Mutating a nanobody against a bacterial nucleotidyl transferase domain protein

The target is a bacterial polymerase nucleotidyl transferase domain-containing protein.

Target sequence: MAPCFLLLKIVERFRNLVSKRVRVHQVRVFGSRARGNATEESDLDVLIVVDYLNHLIEKYISDCVWEAGFPDDVVVMPIAISLDTLRNSPIRESVFIRNVYREGVTI

Starting nanobody, numbered sequentially along its chain: QWQLVESGGGLVQAGGSLRLSCTASGFIFSNNLMGWYRQTAGNEREWVAFILPDGRTIYADSVKGRFTISRDNAKNTVYLQMNSLKPEDTAVYYCATLVLEGGFFKLYWGQGTPVTVSS

Structure prediction before any mutation:
Amino acid sequence: MAPCFLLLKIVERFRNLVSKRVRVHQVRVFGSRARGNATEESDLDVLIVVDYLNHLIEKYISDCVWEAGFPDDVVVMPIAISLDTLRNSPIRESVFIRNVYREGVTI
Amino acid sequence: QWQLVESGGGLVQAGGSLRLSCTASGFIFSNNLMGWYRQTAGNEREWVAFILPDGRTIYADSVKGRFTISRDNAKNTVYLQMNSLKPEDTAVYYCATLVLEGGFFKLYWGQGTPVTVSS
Repeated sequence: MAPCFLLLKIVERFRNLVSKRVRVHQVRVFGSRARGNATEESDLDVLIVVDYLNHLIEKYISDCVWEAGFPDDVVVMPIAISLDTLRNSPIRESVFIRNVYREGVTI
Repeated sequence: QWQLVESGGGLVQAGGSLRLSCTASGFIFSNNLMGWYRQTAGNEREWVAFILPDGRTIYADSVKGRFTISRDNAKNTVYLQMNSLKPEDTAVYYCATLVLEGGFFKLYWGQGTPVTVSS
């Protein structure tokens, strides 16, 4: 099931907001909306890969989540990881990350 | 705040064995990846072995077949059994956890325990 233009609009808004303060390497939609079995109440699950994370960037991303979903009454549920952690750890072998890349759609 | 305490490092001859332990204290989420990094002189830290929440183990190619990671959840402790040690395994070994906090993957590690493998 293809997500509608609403989801793409929300994800693009989220990406653009985050990119104002940290370089964004990837945004990927996953979960029920990527699988095509979402309902109107389903969260919009996104993986976001950024240049680096620290306390200030984490707070900023959290603010961006709210701002991106609020206009359309959609709950954006981000999972954020720095590029270094994605590359220099075995996290890619976790069931969670494998499923994100198997079922998800990169935006 | 996480606290990770490593123990079991030391001096061992090539071909020998050593068992590292790491006890986590504070609040531990059951979904944490637990494992080990090592750092040789002049190099960046590299991951060595991890145990996933579902019990699967993952090893760097350089240690496969020689190292075994295990977890005792009741004690919040992970172990690294290092067998058939080589001088190239000489490094400071860091216990590490990769946790998801508030939607953010964060890597925490301890102060490290040195291991020296003599030829």

All structures and binding effects here come from computation, not measurement.

Problem: Relative to the starting nanobody, would Leu33Asn be expected to raise or lower binding?

Solution: Lower it, most likely. Leu33 in CDR1 rests against target Ile91, and with asparagine there the binder cannot be placed reliably. A polar amide is probably a poor partner for that hydrophobic side chain. The starting nanobody remains the working design.

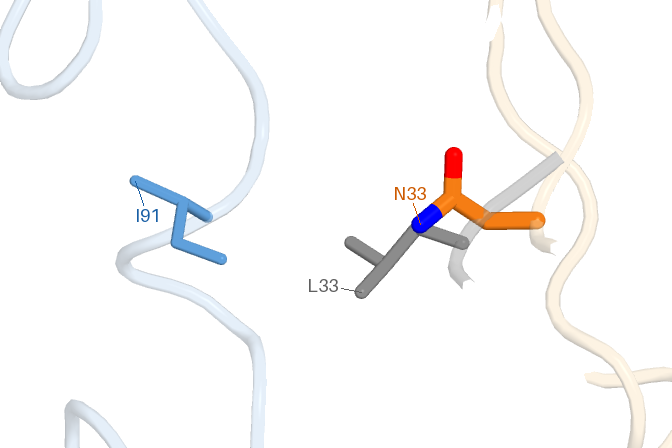
Leu33Asn beside target Ile91, with the old side chain gray, the new one orange and the target blue. Throughout, dashed lines are the polar contacts of just the one model drawn; some don't hold up in repeat predictions, and the text doesn't count them.

Problem: What is the verdict on Leu107Glu?

Solution: Predicted to be beneficial. Leu107 in CDR3 has no steady partner, whereas glutamate touches and hydrogen-bonds to target Thr85, despite the like charge of target Asp84 nearby. A long polar side chain seems to suit this spot. Elsewhere, binder Leu33 and Phe105 gain contact with target Pro90 and Ile97 respectively, while binder Tyr37 loses its hydrogen bond to the backbone of target Asn88. Glu107 joins the working design.

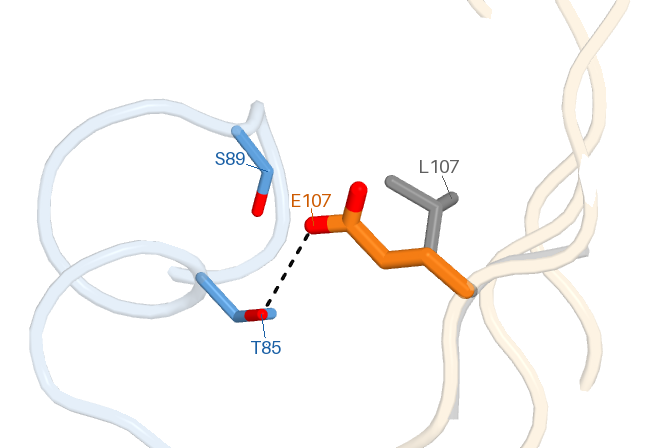
Leu107Glu with target Thr85 and Ser89.

Problem: How does Leu52Gln + Phe104Tyr compare with the working design?

Solution: It probably underperforms by a wide margin. In the working design, Leu52 in CDR2 touches target Glu93, and Phe104 in CDR3 nestles among target Leu53, Glu58, Ile61 and Ala80. Both mutations add polar groups that may be costly to bury, but the variant has no dependable modelled arrangement, and neither can be blamed alone. Both are dropped.

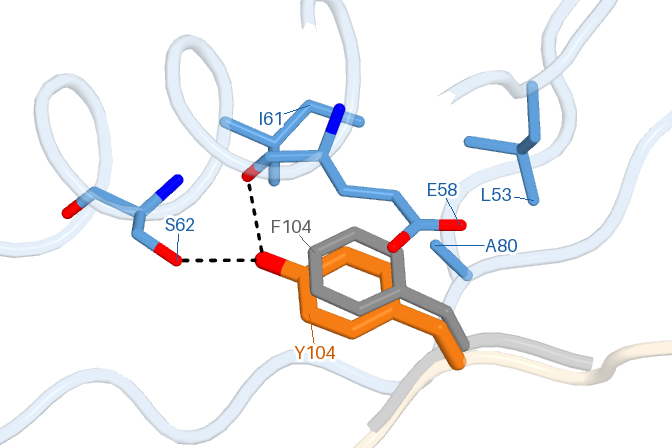
Phe104Tyr among target Leu53, Glu58, Ile61, Ser62 and Ala80.

Problem: Would Leu98Ile + Gly103His bind any differently from the working design?

Solution: Yes, far more strongly, by prediction. In CDR3, His103 keeps glycine's backbone hydrogen bond with target Ala80, lies against target Met77 and Pro78, and hydrogen-bonds to the Pro78 backbone. Binder Leu98 sits against target Ile91, while Ile98 only grazes target Thr85, Ser89 and Ile91. Histidine's new contacts are the more visible change, but that does not establish which mutation brings the gain. Both are carried forward.

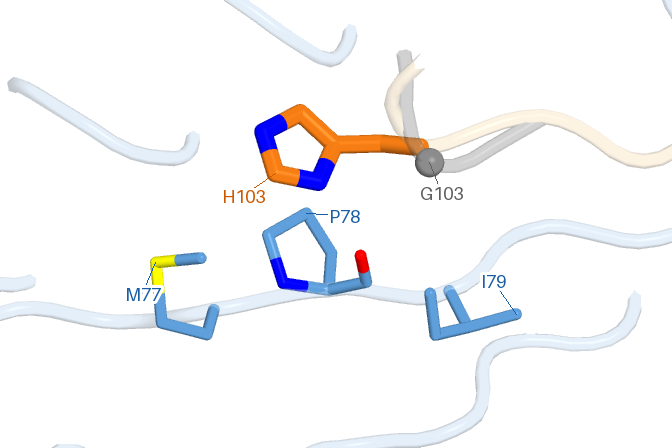
Gly103His with target Met77, Pro78 and Ile79.

Problem: Should Pro53Asp + Phe105Tyr raise or lower binding relative to the working design?

Solution: Raise it, most likely. Pro53 in CDR2 makes no lasting contact, but aspartate meets target Ser94 and Val95 and hydrogen-bonds to the Val95 backbone. Binder Asp54 now reaches Val95 too. In CDR3, Tyr105 retains phenylalanine's contacts with target Ile79, Ile81, Ile91 and Ile97 and its backbone bond with Ala80, but loses Phe96. Binder Phe104 also leaves target Leu53. Better anchoring of CDR2 may outweigh these losses. Both mutations enter the working design.

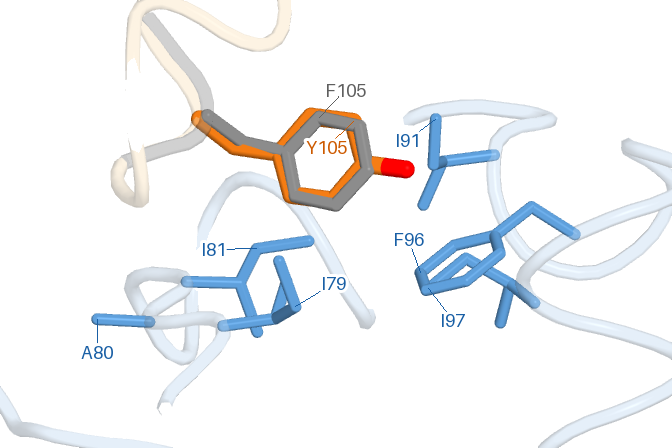
Phe105Tyr among target Ile79, Ile81, Ile91, Phe96 and Ile97.

Problem: What is the verdict on Phe50Arg + Asp53Val?

Solution: Predicted to be severely detrimental. Arginine puts a charge where the ring of Phe50, in CDR2, meets target Pro90, and valine's side chain cannot hydrogen-bond to the backbone of target Val95. Either could matter, though the variant yields no trustworthy complex to inspect. The working design stands.

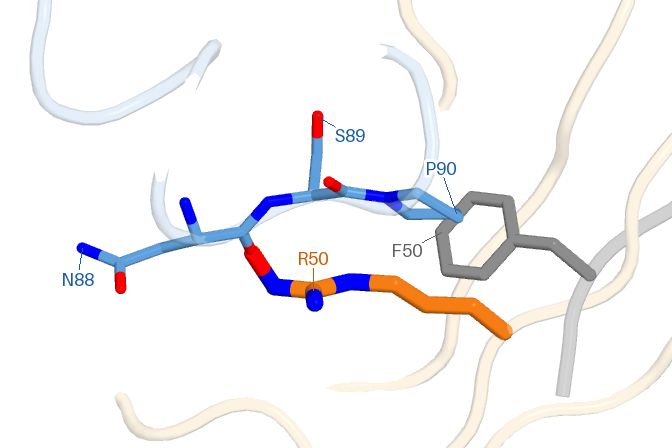
Phe50Arg with target Asn88, Ser89 and Pro90.

Problem: How does Tyr105Lys fare against the working design?

Solution: It probably does far worse. Lysine keeps the backbone bond with target Ala80 and still reaches target Ile79, Ile81 and Ile91, trading Ile97 for Phe96. Among other shifts, binder Leu100 moves from target Ile79 to Ile91. Since much of the contact survives, the likely cost is chemical: a flexible, charged chain replaces a broad ring in a hydrophobic patch. Tyr105 stays.

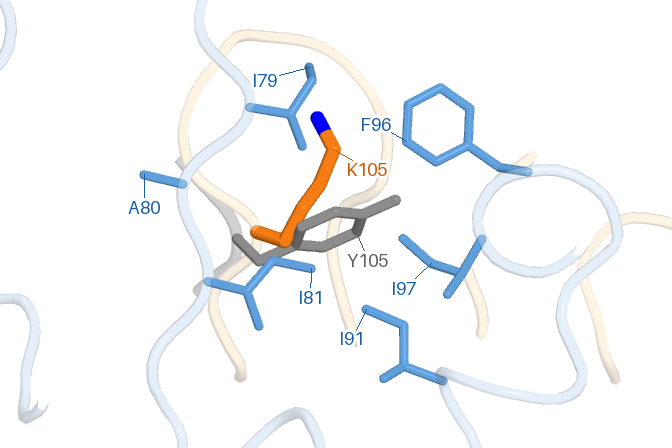
Tyr105Lys among target Ile79, Ile81, Ile91, Phe96 and Ile97.

Problem: Would Phe50Val + Asp53His change how the working design binds?

Solution: Yes, it is expected to bind more weakly. The smaller Val50 still touches target Pro90, but His53 gives up aspartate's hold on target Ser94 and Val95, and binder Asp54 loses Val95 as well. A loosened CDR2 is a plausible cause, though losing the ring at position 50 may contribute. Neither mutation is kept.

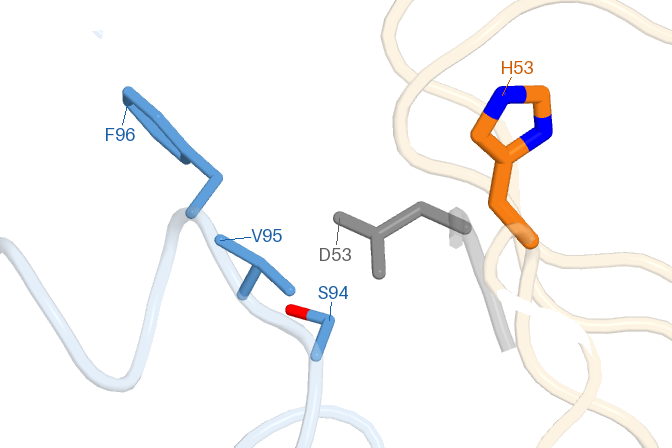
Asp53His with target Ser94, Val95 and Phe96.

Problem: Relative to the working design, would Asp53Trp + Tyr105Leu be expected to raise or lower binding?

Solution: Lower it sharply, most likely. Trp53 leans on target Ile91 and Ser94, but the hydrogen bond to target Val95 disappears, along with binder Asp54's contact there. Leu105 preserves tyrosine's contacts except for target Ile97. Hydrophobic character alone may be unable to replace a polar bond at one site and a ring's reach at the other. The variant is set aside.

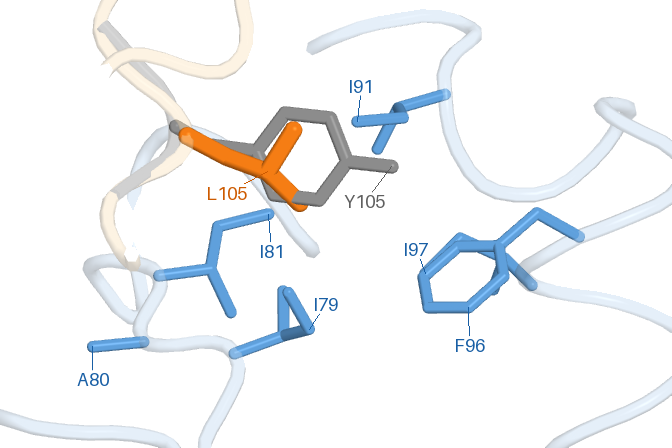
Tyr105Leu among target Ile79, Ile81, Ile91, Phe96 and Ile97.

Problem: What is the verdict on His103Gly + Lys106His?

Solution: Predicted to be neutral. Gly103 loses target Met77 and Pro78 but retains the backbone bond with Ala80. At CDR3 position 106, the salt bridge to target Glu58 becomes a hydrogen bond and close contact, while framework Arg45 gains a salt bridge to target Asp84. Either these changes compensate, or the His103 side chain matters less than its contacts suggest. The working design is unchanged.

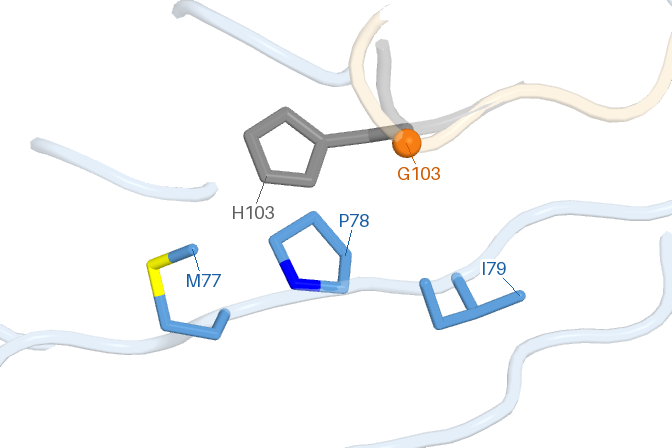
His103Gly with target Met77, Pro78 and Ile79.

Problem: How does Leu100Met + Phe104His compare with the working design?

Solution: It probably underperforms. Met100 in CDR3 touches target Ile79 as leucine does. His104 stays against target Glu58 and Ala80 but loses Ile61, and binder His103 slips off target Met77. The smaller, more polar ring at 104 may fit this site less well, although its effect is not isolated. Neither mutation is adopted.

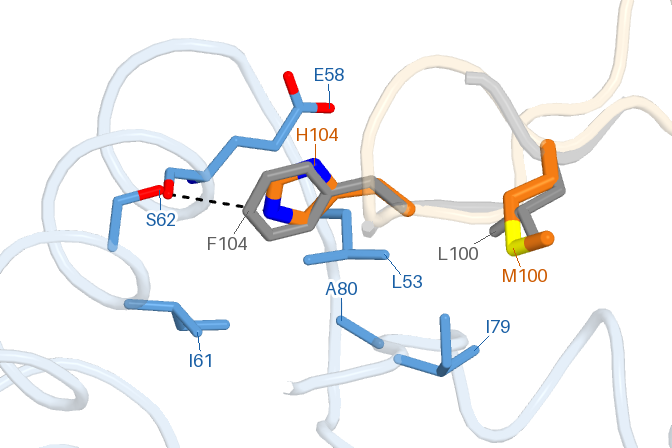
Leu100Met + Phe104His with target Leu53, Glu58, Ile61, Ile79 and Ala80.

Problem: Would His103Gly + Lys106Arg bind any differently from the working design?

Solution: No, predicted binding is essentially the same. Arg106 preserves the salt bridge with target Glu58, and Gly103 again keeps only the backbone bond with target Ala80. The His103 side chain thus looks dispensable, which hints that Ile98 matters in the earlier gain from Leu98Ile + Gly103His, though its light contacts do not explain why. The working design keeps His103 and Lys106.

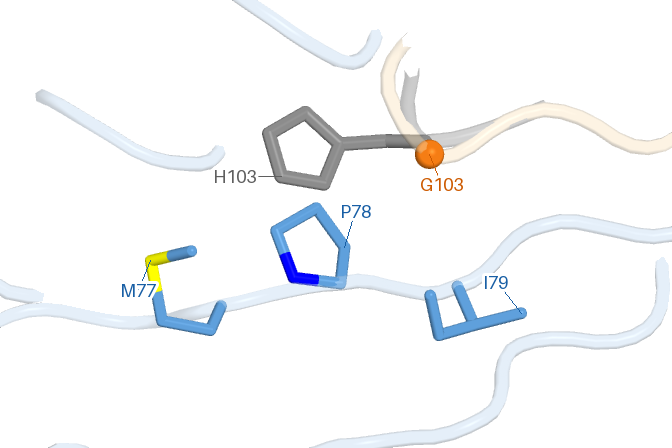
His103Gly beside target Met77, Pro78 and Ile79.

Problem: Should Asp53Met + Tyr105Arg raise or lower binding relative to the working design?

Solution: Lower it greatly, most likely. No reliable placement emerges, so the new contacts are unknown. Methionine removes the carboxylate beside target Ser94 and Val95, while arginine brings a charge to the target's isoleucine cluster, possibly repeating the difficulty with lysine. Both are discarded.

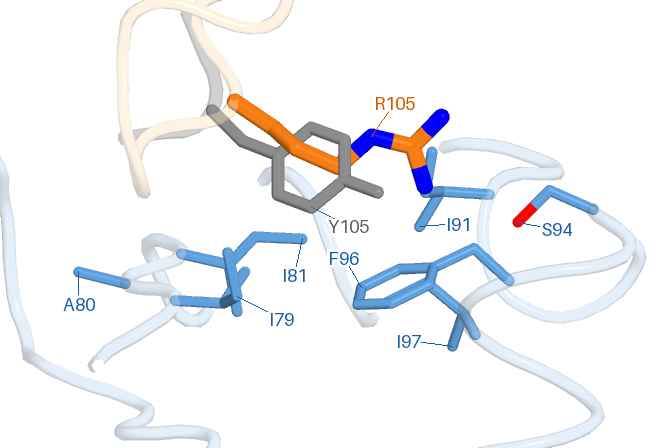
Tyr105Arg, with the variant overlaid on the earlier design's pose, among target Ile79, Ile81, Ile91, Phe96 and Ile97.

Problem: What is the verdict on Ile58Tyr + Tyr105Phe?

Solution: Predicted to be detrimental. Tyr58 in CDR2 meets target Pro90 and Glu93 as isoleucine does, Phe105 adds target Phe96 to tyrosine's contacts, and the framework picks up target Asn88. Yet binder Asp53, though unmutated, loses target Ser94 and Val95, including its hydrogen bond. The pair may shift the binder at the expense of that anchor. The working design stands.

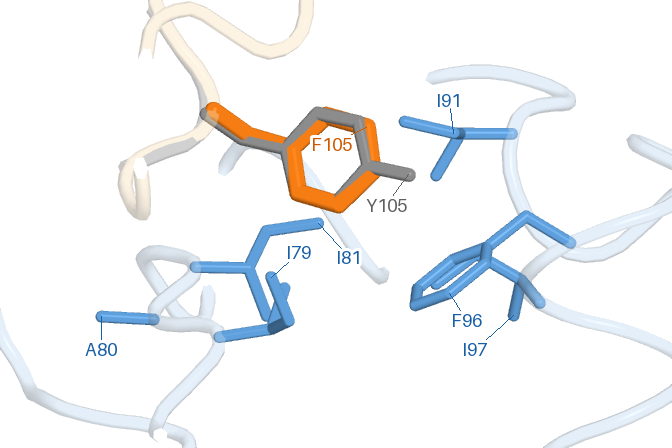
Tyr105Phe among target Ile79, Ile81, Ile91, Phe96 and Ile97.

Problem: How does Asp53Trp + Ile98Thr fare against the working design?

Solution: It probably falls far short. Trp53 only brushes target Ser94 and Val95, without aspartate's hydrogen bond, and binder Asp54 loses Val95. Thr98 skims target Thr85, Ser89 and Ile91 much as isoleucine does. The visible loss is in CDR2, but added polarity at 98 could also be costly. Neither mutation is retained.

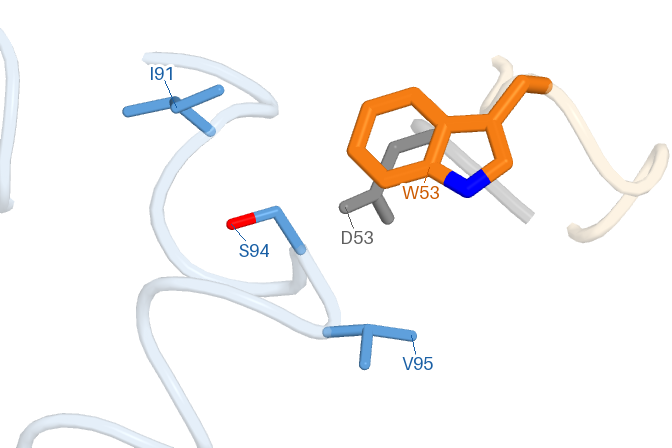
Asp53Trp, with the old binder overlaid on the new pose, near target Ile91, Ser94 and Val95.

Problem: Would Leu33Ile + Glu107Lys change how the working design binds?

Solution: No, it is expected to bind about equally. Ile33 keeps leucine's contacts with target Pro90 and Ile91. Lys107 still touches target Thr85, losing the hydrogen bond there but forming a salt bridge with target Asp84. One polar interaction may simply offset the other. Leu33 and Glu107 stay.

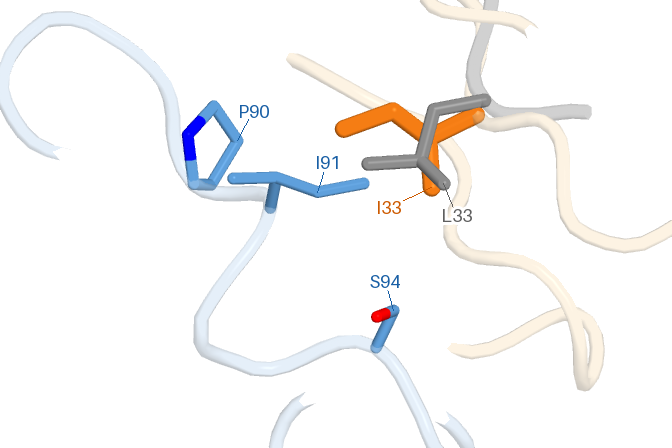
Leu33Ile with target Pro90, Ile91 and Ser94.

Problem: Relative to the working design, would Leu33Phe + Phe50Tyr be expected to raise or lower binding?

Solution: Lower it, most likely. Phe33 keeps target Pro90 and Ile91 and adds Ser94, while Tyr50 still meets Pro90. The contacts do not explain the decline; crowding by larger side chains around the same proline is one possibility. The variant is dropped.

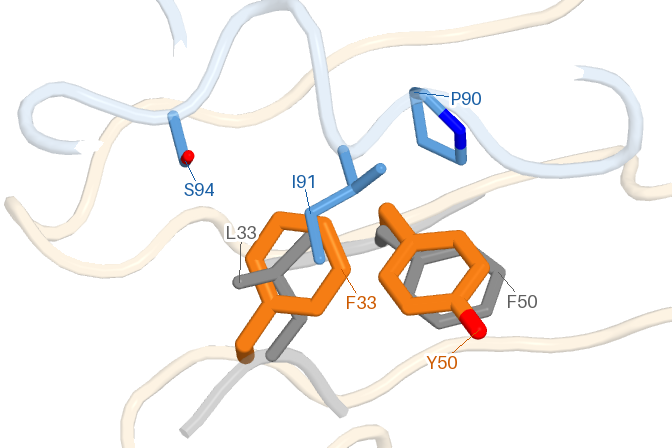
Leu33Phe + Phe50Tyr with target Pro90, Ile91 and Ser94.

Problem: What is the verdict on Asp53Phe + Ile98Thr?

Solution: Predicted to be strongly detrimental. Phe53 finds no stable partner in place of target Ser94 and Val95, and binder Asp54 again leaves Val95. Thr98 remains at the fringe of target Thr85 and Ile91. The result resembles Asp53Trp + Ile98Thr, and again the two positions cannot be separated. Neither mutation is kept.

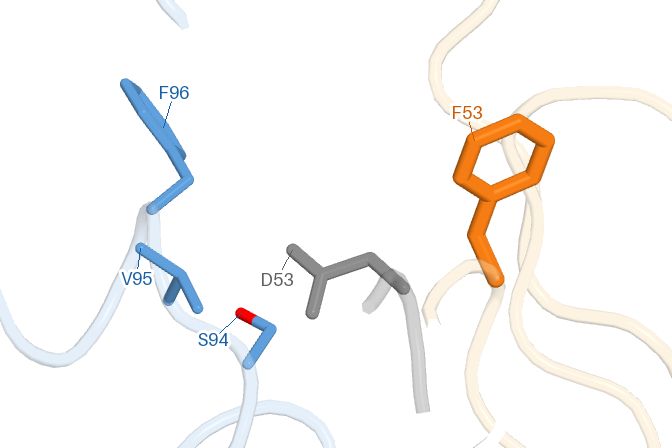
Asp53Phe with target Ser94, Val95 and Phe96.

The best design overall carries Pro53Asp + Leu98Ile + Gly103His + Phe105Tyr + Leu107Glu. It is predicted to bind far better than the starting nanobody, with a confidently modelled interface.

Final sequence: QWQLVESGGGLVQAGGSLRLSCTASGFIFSNNLMGWYRQTAGNEREWVAFILDDGRTIYADSVKGRFTISRDNAKNTVYLQMNSLKPEDTAVYYCATIVLEGHFYKEYWGQGTPVTVSS

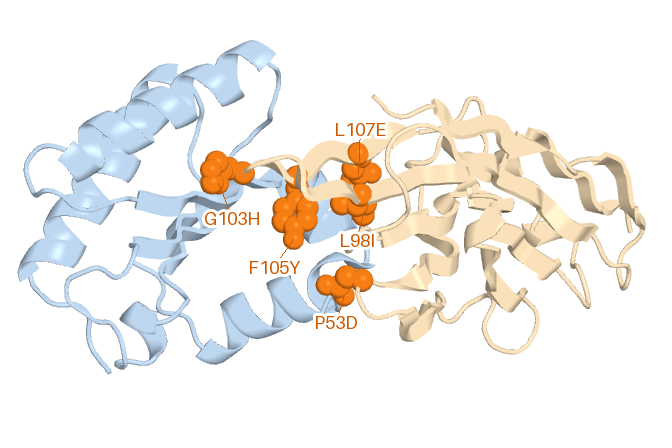
The whole final complex, with the target pale blue, the binder pale orange and side chains that differ from the start as orange spheres.

The predictions favor a CDR3 whose backbone pairs with target Ala80 through positions 103 and 105, with an aromatic ring at 105, tyrosine in the best design, covering target Ile79, Ile81, Ile91 and Ile97. Alongside it, they favor Phe104 against target Ile61, Leu100 against target Ile79, and isoleucine at 98. Around target Pro90 they favor hydrophobic binder residues: leucine or isoleucine at 33, Phe50 and Ile58, supported by the unvaried framework Trp47. In CDR2 they favor a small, polar aspartate at 53 that bonds to the backbone of target Val95.

There appears to be more freedom at binder position 103 (histidine or glycine), at 106 (lysine, arginine or histidine facing target Glu58) and at 107 (glutamate or lysine near target Asp84 and Thr85). The clearest things to avoid, each tested alone, are polar asparagine at 33 and charged lysine at 105. On the less direct evidence of paired mutations, the predictions also disfavor bulky or hydrophobic replacements for Asp53, threonine at 98, more polar rings at 104, and enlarging 33 and 50 together.